Substitutions in a nanobody designed against a MaoC family protein

The target is a MaoC family dehydratase N-terminal domain-containing protein from Calidifontibacillus erzurumensis: MHYSSFIGKKTETVSIIIPRNIVREYAETVGLSLDIYTDVEKAREAGYPDLVLPATYPVLFWRYVKIPWLDLNLPLIHGKQSFSYNEPLVANQTYDCFIQLTDVSEKEKGNFLLQFLTHRLVITKNGDEAATATSVLILKNEKK

The starting binder is a 112-residue nanobody: EVQLVESGGGLVQAGGSLRLSCVASGIGQGLLLFAWYRQPPGNERDWVATILMELTYYADSVKGRFTVSRDNAKNTLYLQMNSLEPEDTATYYCWDLFSIIWGQGTLVTVSS

Structure prediction before any mutation:
Amino acid sequence: MHYSSFIGKKTETVSIIIPRNIVREYAETVGLSLDIYTDVEKAREAGYPDLVLPATYPVLFWRYVKIPWLDLNLPLIHGKQSFSYNEPLVANQTYDCFIQLTDVSEKEKGNFLLQFLTHRLVITKNGDEAATATSVLILKNEKK
Amino acid sequence: EVQLVESGGGLVQAGGSLRLSCVASGIGQGLLLFAWYRQPPGNERDWVATILMELTYYADSVKGRFTVSRDNAKNTLYLQMNSLEPEDTATYYCWDLFSIIWGQGTLVTVSS
Repeated sequence: MHYSSFIGKKTETVSIIIPRNIVREYAETVGLSLDIYTDVEKAREAGYPDLVLPATYPVLFWRYVKIPWLDLNLPLIHGKQSFSYNEPLVANQTYDCFIQLTDVSEKEKGNFLLQFLTHRLVITKNGDEAATATSVLILKNEKK
Repeated sequence: EVQLVESGGGLVQAGGSLRLSCVASGIGQGLLLFAWYRQPPGNERDWVATILMELTYYADSVKGRFTVSRDNAKNTLYLQMNSLEPEDTATYYCWDLFSIIWGQGTLVTVSS
């Protein structure tokens, strides 16, 4: 697959709401105990309208987005992951999300070709960027 | 339709090792959060370990003894359990947050 021809391509934008109970389950599942992730009253005392999504949550938005240029069932290796926030994400709020392929690079290693696919997941609220998650995905193919 | 199938449980002596597997199908995505939970006889389910991308998280009771990993090509999650204790006796479940489903579980019995 010649992924470099898709650099700059964006997915369709989807609208997403994360229910409060999903935020609680996520926090437990990653071993987080802070009250702003689990206790609505404590989150409101801290100035939020509902539970705060933990900082690593945005990568899970990938499940809502169809990516026309990439089959996620391929044996992808997850490399570098980074996050950027302009504001915290909050349960029961409507966010818009899309994914963009921002870079493709290749490296030969022994008998293999490694393709590095950089995707930027962008989360907006009311047209303003709220957060991003940048993921480097790696395909390893034997040369033929 | 999402399906999670655990396997690899059995009877093992204290101090022994066991590797559990969870095969996921119907998820459509390779970049997922997967977790192991366990339910001791007569008790509630407890969180054990989670893999999120390349990040791993462990309950205090299993740190240093259990290792979670996965093979994305096979959509399979693994739990390597070492230095097993009788308190590790439980039915072990894998969990997918997005589909909010549980597998059928695999029983691990650790004898003293």

The site spans helical target residues from Ile22 to Val30 and Thr56 to Arg63, a loop around Leu72, and strand residues including His78 and Leu137. Numbering is sequential along each chain and follows no antibody scheme. All structures and binding changes here are computed predictions, not experimental observations.

Suppose the binder's CDR1 carries Gln29 to Leu. What happens to binding? Little change is predicted, so the starting design remains the current lead. Glutamine rests against target Arg63 and Leu72, whereas leucine finds no steady partner. Binder Met53 picks up target Gln81, perhaps offsetting the loss.

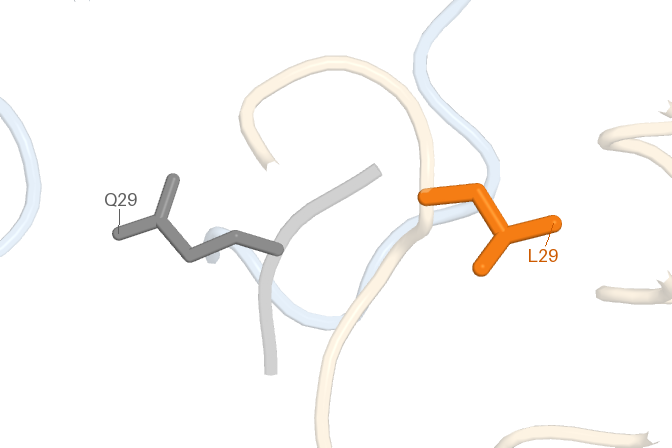
Gln29 to Leu, with the old side chain gray and the new orange; target residues, blue in close-ups, are too distant to be drawn here. In every panel, a dashed line is a polar contact in that particular model; a bond that most other predictions lack is treated as absent in the text.

What verdict does Leu97 to Pro in CDR3 deserve? Strongly unfavourable; predicted binding drops sharply. Leucine lies against target Ile22, Glu25 and Tyr26. The variant cannot be placed reliably on the target, so lost packing or a constrained loop is only a possible explanation.

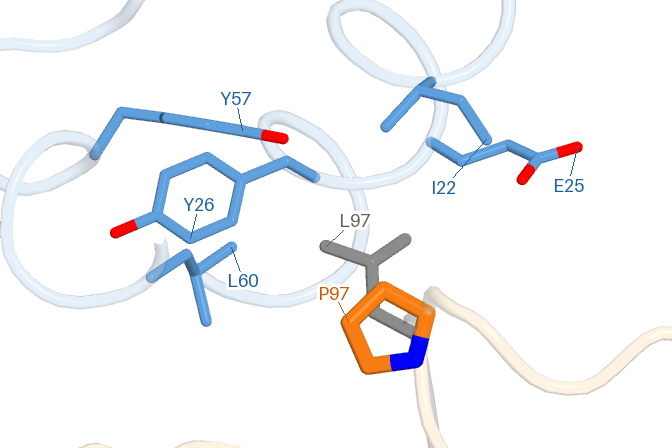
Leu97 to Pro, with target Ile22, Glu25 and Tyr26.

Does Glu54 to Asp in CDR2 retain, exceed or fall short of the current lead's binding? It is predicted to retain it. Both acids touch target His78, suggesting that this contact tolerates a shorter side chain. Glu54 stays.

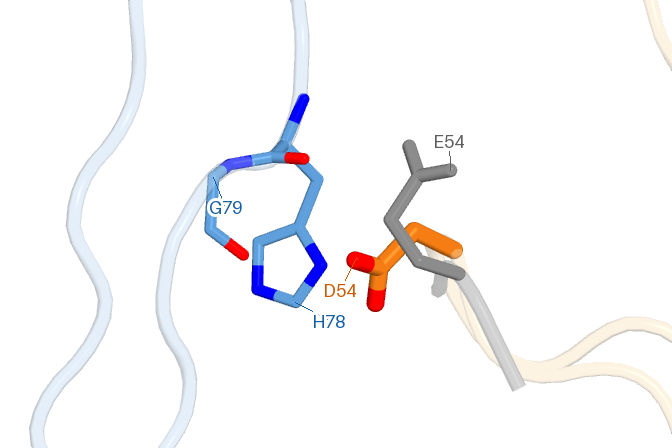
Glu54 to Asp, with target His78 and Gly79.

True or false: Asp96 to Tyr in CDR3 costs binding? True, and the predicted loss is large. Aspartate forms a salt bridge with target Arg63, which a bulky, neutral ring cannot reproduce. That may be the cause, though the variant yields no dependable structure of the complex.

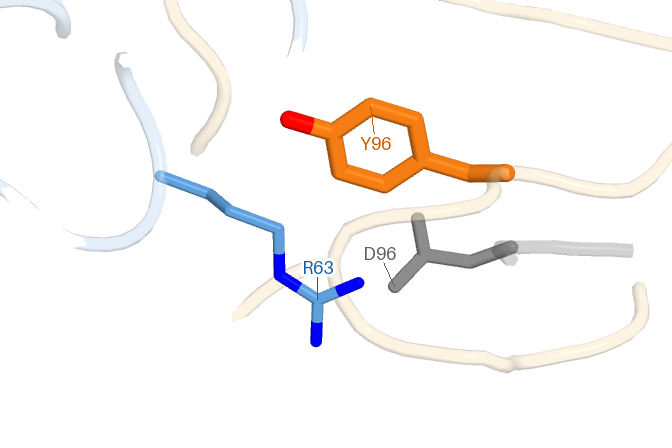
Asp96 to Tyr, with target Arg63.

Is Leu97 to Arg affinity-enhancing, reducing or neutral? Strongly reducing, by prediction, with no trustworthy placement on the target. Since arginine and proline both fare badly, the patch around target Ile22 and Tyr26 probably prefers leucine's combination of shape and nonpolar surface.

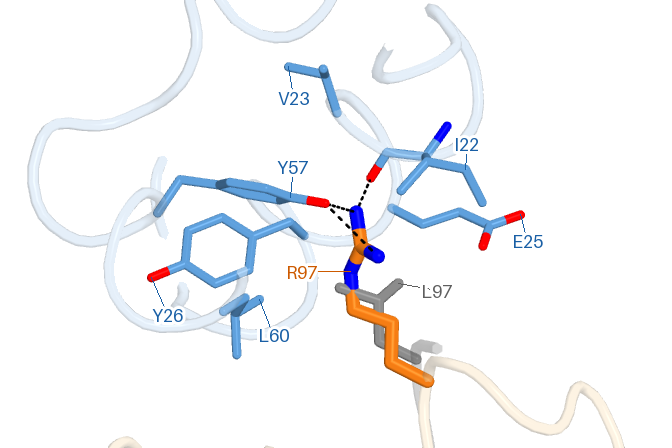
Leu97 to Arg, with target Ile22, Glu25, Tyr26 and Leu60.

Does Ile100 to Arg in CDR3 strengthen or weaken the complex? It greatly strengthens the modelled complex, and this variant becomes the current lead. Isoleucine has no stable contact, while arginine lies along target Ile22 and forms a salt bridge with Glu25, a likely source of the gain. Elsewhere, binder Met53 gains target Gln81 and binder Gln29 loses target Arg63.

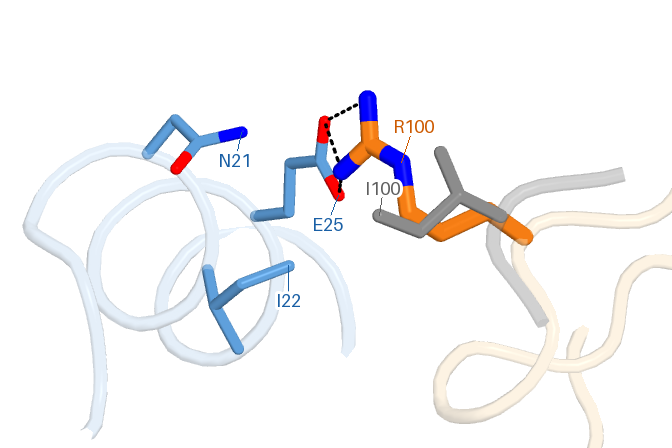
Ile100 to Arg, with target Asn21, Ile22 and Glu25.

Suppose Leu31 to Ile enters CDR1. What follows? Predicted binding hardly moves, and Leu31 stays. The side chain keeps target Trp62 and trades Leu137 for Val59, apparently an even hydrophobic exchange. Binder Leu52 also meets target Leu60, and binder Arg70 hydrogen-bonds to target His78, without net benefit.

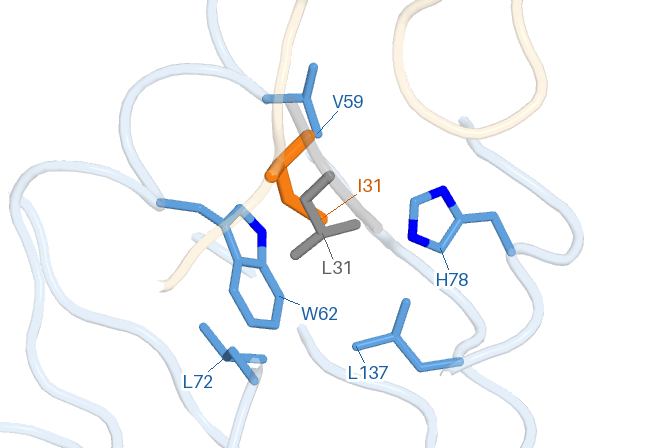
Leu31 to Ile, with target Val59, Trp62 and Leu137.

What is the verdict on Tyr57 to Gly in the binder's CDR2? Unfavourable; computed binding falls steeply. The ring covers target Val30, and glycine has no side chain to replace that nonpolar contact. Binder Leu31 also loses target Trp62 and Leu137, so the damage may extend beyond one position.

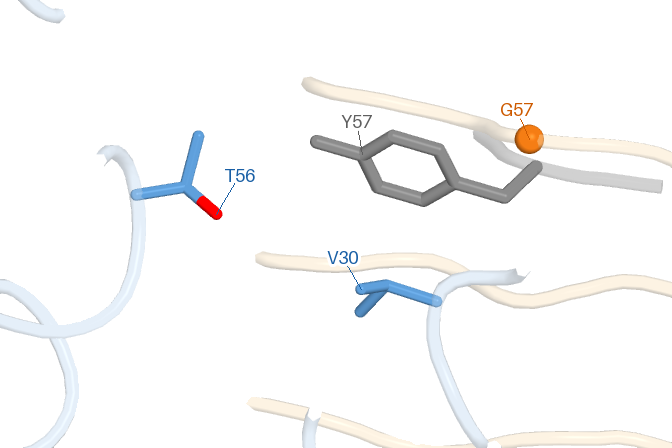
Binder Tyr57 to Gly, with target Val30 and Thr56.

Does Arg100 to Asn match, exceed or fall short of the current lead? Its predicted binding falls far short. Short, neutral asparagine loses both the contact with target Ile22 and the salt bridge to Glu25, supporting the idea that reach and positive charge matter here.

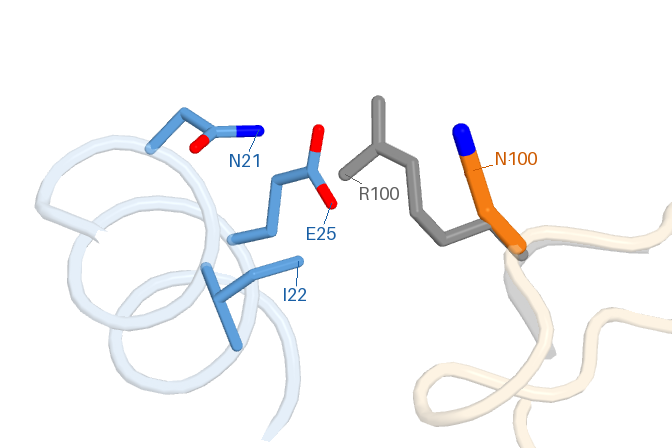
Arg100 to Asn, with target Asn21, Ile22 and Glu25.

True or false: Gln29 to Tyr costs binding? False; predicted binding rises, and Tyr29 joins Arg100 in the current lead. Glutamine by now only grazes target Leu72. Tyrosine nestles among target Trp62, Leu72, Leu76 and Leu137, hydrogen-bonds to the Val59 backbone, and pairs its own backbone with that of Leu72.

A large ring with a polar tip seems to suit this hydrophobic patch in a way that leucine, in the earlier variant, does not. Binder Leu32 also gains target His78, while binder Leu31 gives up target Trp62 and Leu137, and binder Met53 leaves target Gln81.

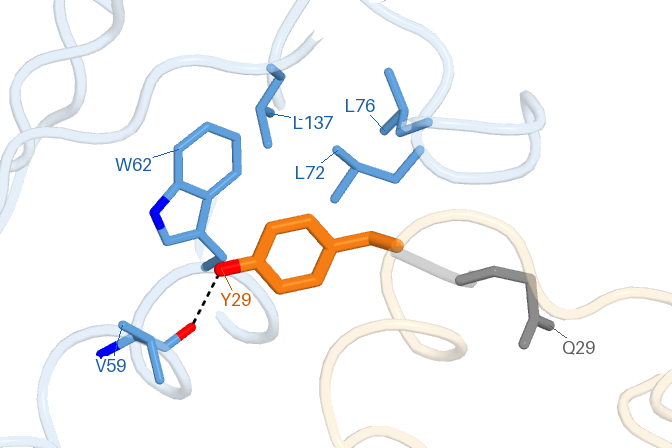
Gln29 to Tyr, with target Val59, Trp62, Leu72, Leu76 and Leu137.

How should Leu33 to Val in CDR1 be categorised? As affinity-reducing, in the prediction. Leucine reaches target Val59 and Leu60, but the shorter valine only brushes Leu60. Binder Tyr29 also loses its contact with target Trp62 and its hydrogen bonds to Val59 and Leu72. Binder Gly30 gains hydrogen bonds to target Leu76 and His78, and binder Leu31 regains Trp62, apparently too little to compensate.

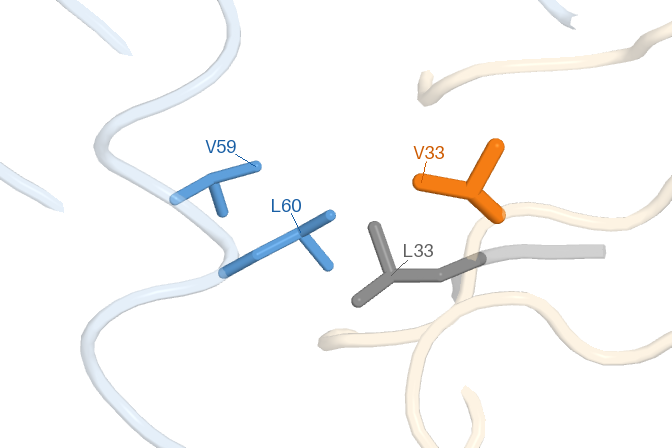
Leu33 to Val, with target Val59 and Leu60.

Does binder Tyr57 to Arg strengthen or weaken the complex? It is predicted to weaken it severely. Arginine still touches target Val30, adding a hydrogen bond to its backbone and a contact with Gly31, but the binder shifts. Despite other new contacts, binder Tyr29 and Tyr37 lose hydrogen bonds to target Val59 and Thr29, respectively. Taken with the glycine result, this suggests that a ring here helps seat the binder.

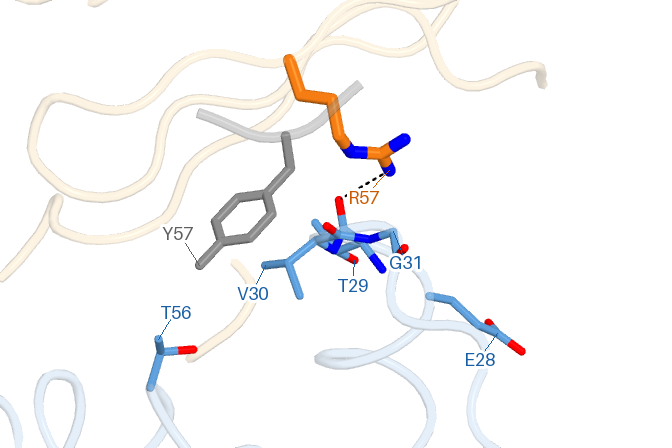
Binder Tyr57 to Arg, with target Thr29, Val30 and Gly31.

Suppose Gly28 to Arg is introduced in CDR1. What happens to binding? It is expected to improve, and the current lead takes on Arg28. Glycine skims target Leu72, Asn73 and Leu74, whereas arginine settles against Leu72 without forming a salt bridge. Binder Tyr29 exchanges its hydrogen bond to target Val59 for bonds to Trp62 and His78, so the gain may be partly indirect.

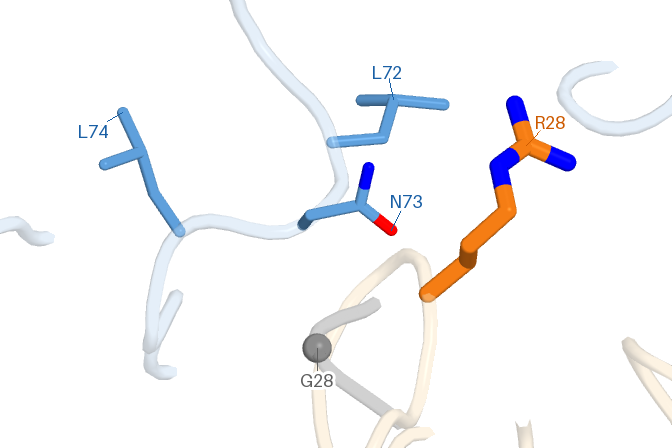
Gly28 to Arg, with target Leu72, Asn73 and Leu74.

What verdict fits Thr50 to Glu in CDR2? Highly unfavourable for predicted binding. The binder's threonine sits against target Thr29 and hydrogen-bonds to its backbone. Longer, charged glutamate may not fit so close a contact, although no reliable bound arrangement emerges to confirm this.

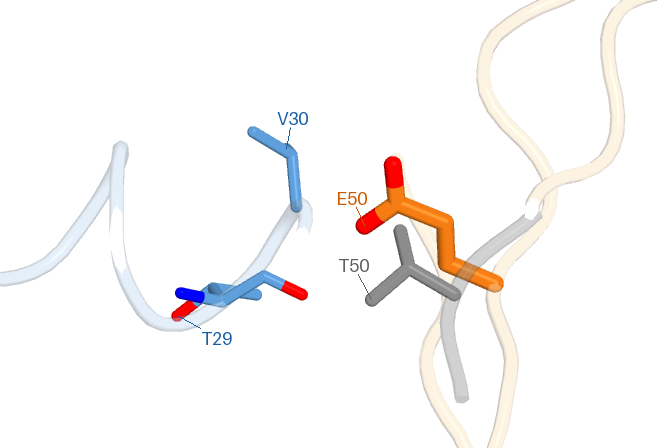
Thr50 to Glu, with target Thr29 and Val30.

Does binder Tyr57 to Phe retain, exceed or fall short of the current lead's binding? It retains it in the model, and Tyr57 stays. Phenylalanine preserves the contact with target Val30, suggesting that the ring matters and the hydroxyl is dispensable.

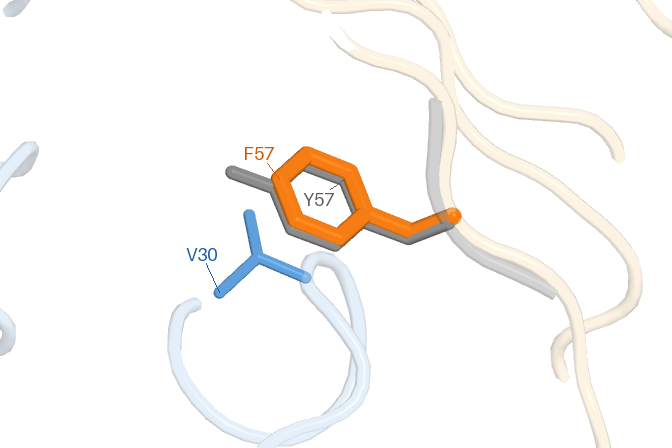
Binder Tyr57 to Phe, with target Val30.

The best design overall carries Gly28 to Arg, Gln29 to Tyr and Ile100 to Arg. It has a confidently modelled interface and is predicted to bind far better than the start.

Its sequence is: EVQLVESGGGLVQAGGSLRLSCVASGIRYGLLLFAWYRQPPGNERDWVATILMELTYYADSVKGRFTVSRDNAKNTLYLQMNSLEPEDTATYYCWDLFSRIWGQGTLVTVSS

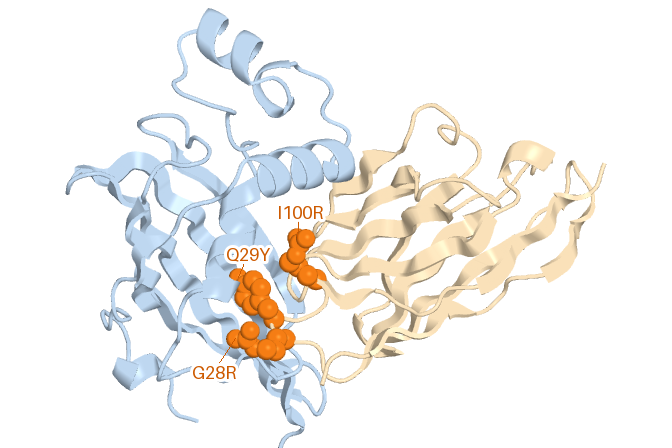
The final complex, with the target pale blue, the binder pale orange and the substituted side chains as orange spheres.

What does this target want from a binder? The predictions favour tyrosine at binder position 29 against target Trp62, Leu72 and Leu137, arginine at 28 beside target Leu72, and a long, positive side chain at 100 facing target Glu25. They also favour keeping leucines at 33 and 97 against the target's helices, a small hydrogen-bonding threonine at 50, and an aromatic ring at 57 over target Val30. Binder Asp96 looks worth preserving, although its initial salt bridge is not among the final contacts.

The same predictions argue against shortening Leu33, removing the ring at 57, or placing proline or arginine at 97, tyrosine at 96, glutamate at 50 or asparagine at 100. They also suggest judging each new contact alongside whatever the rest of the interface gives up.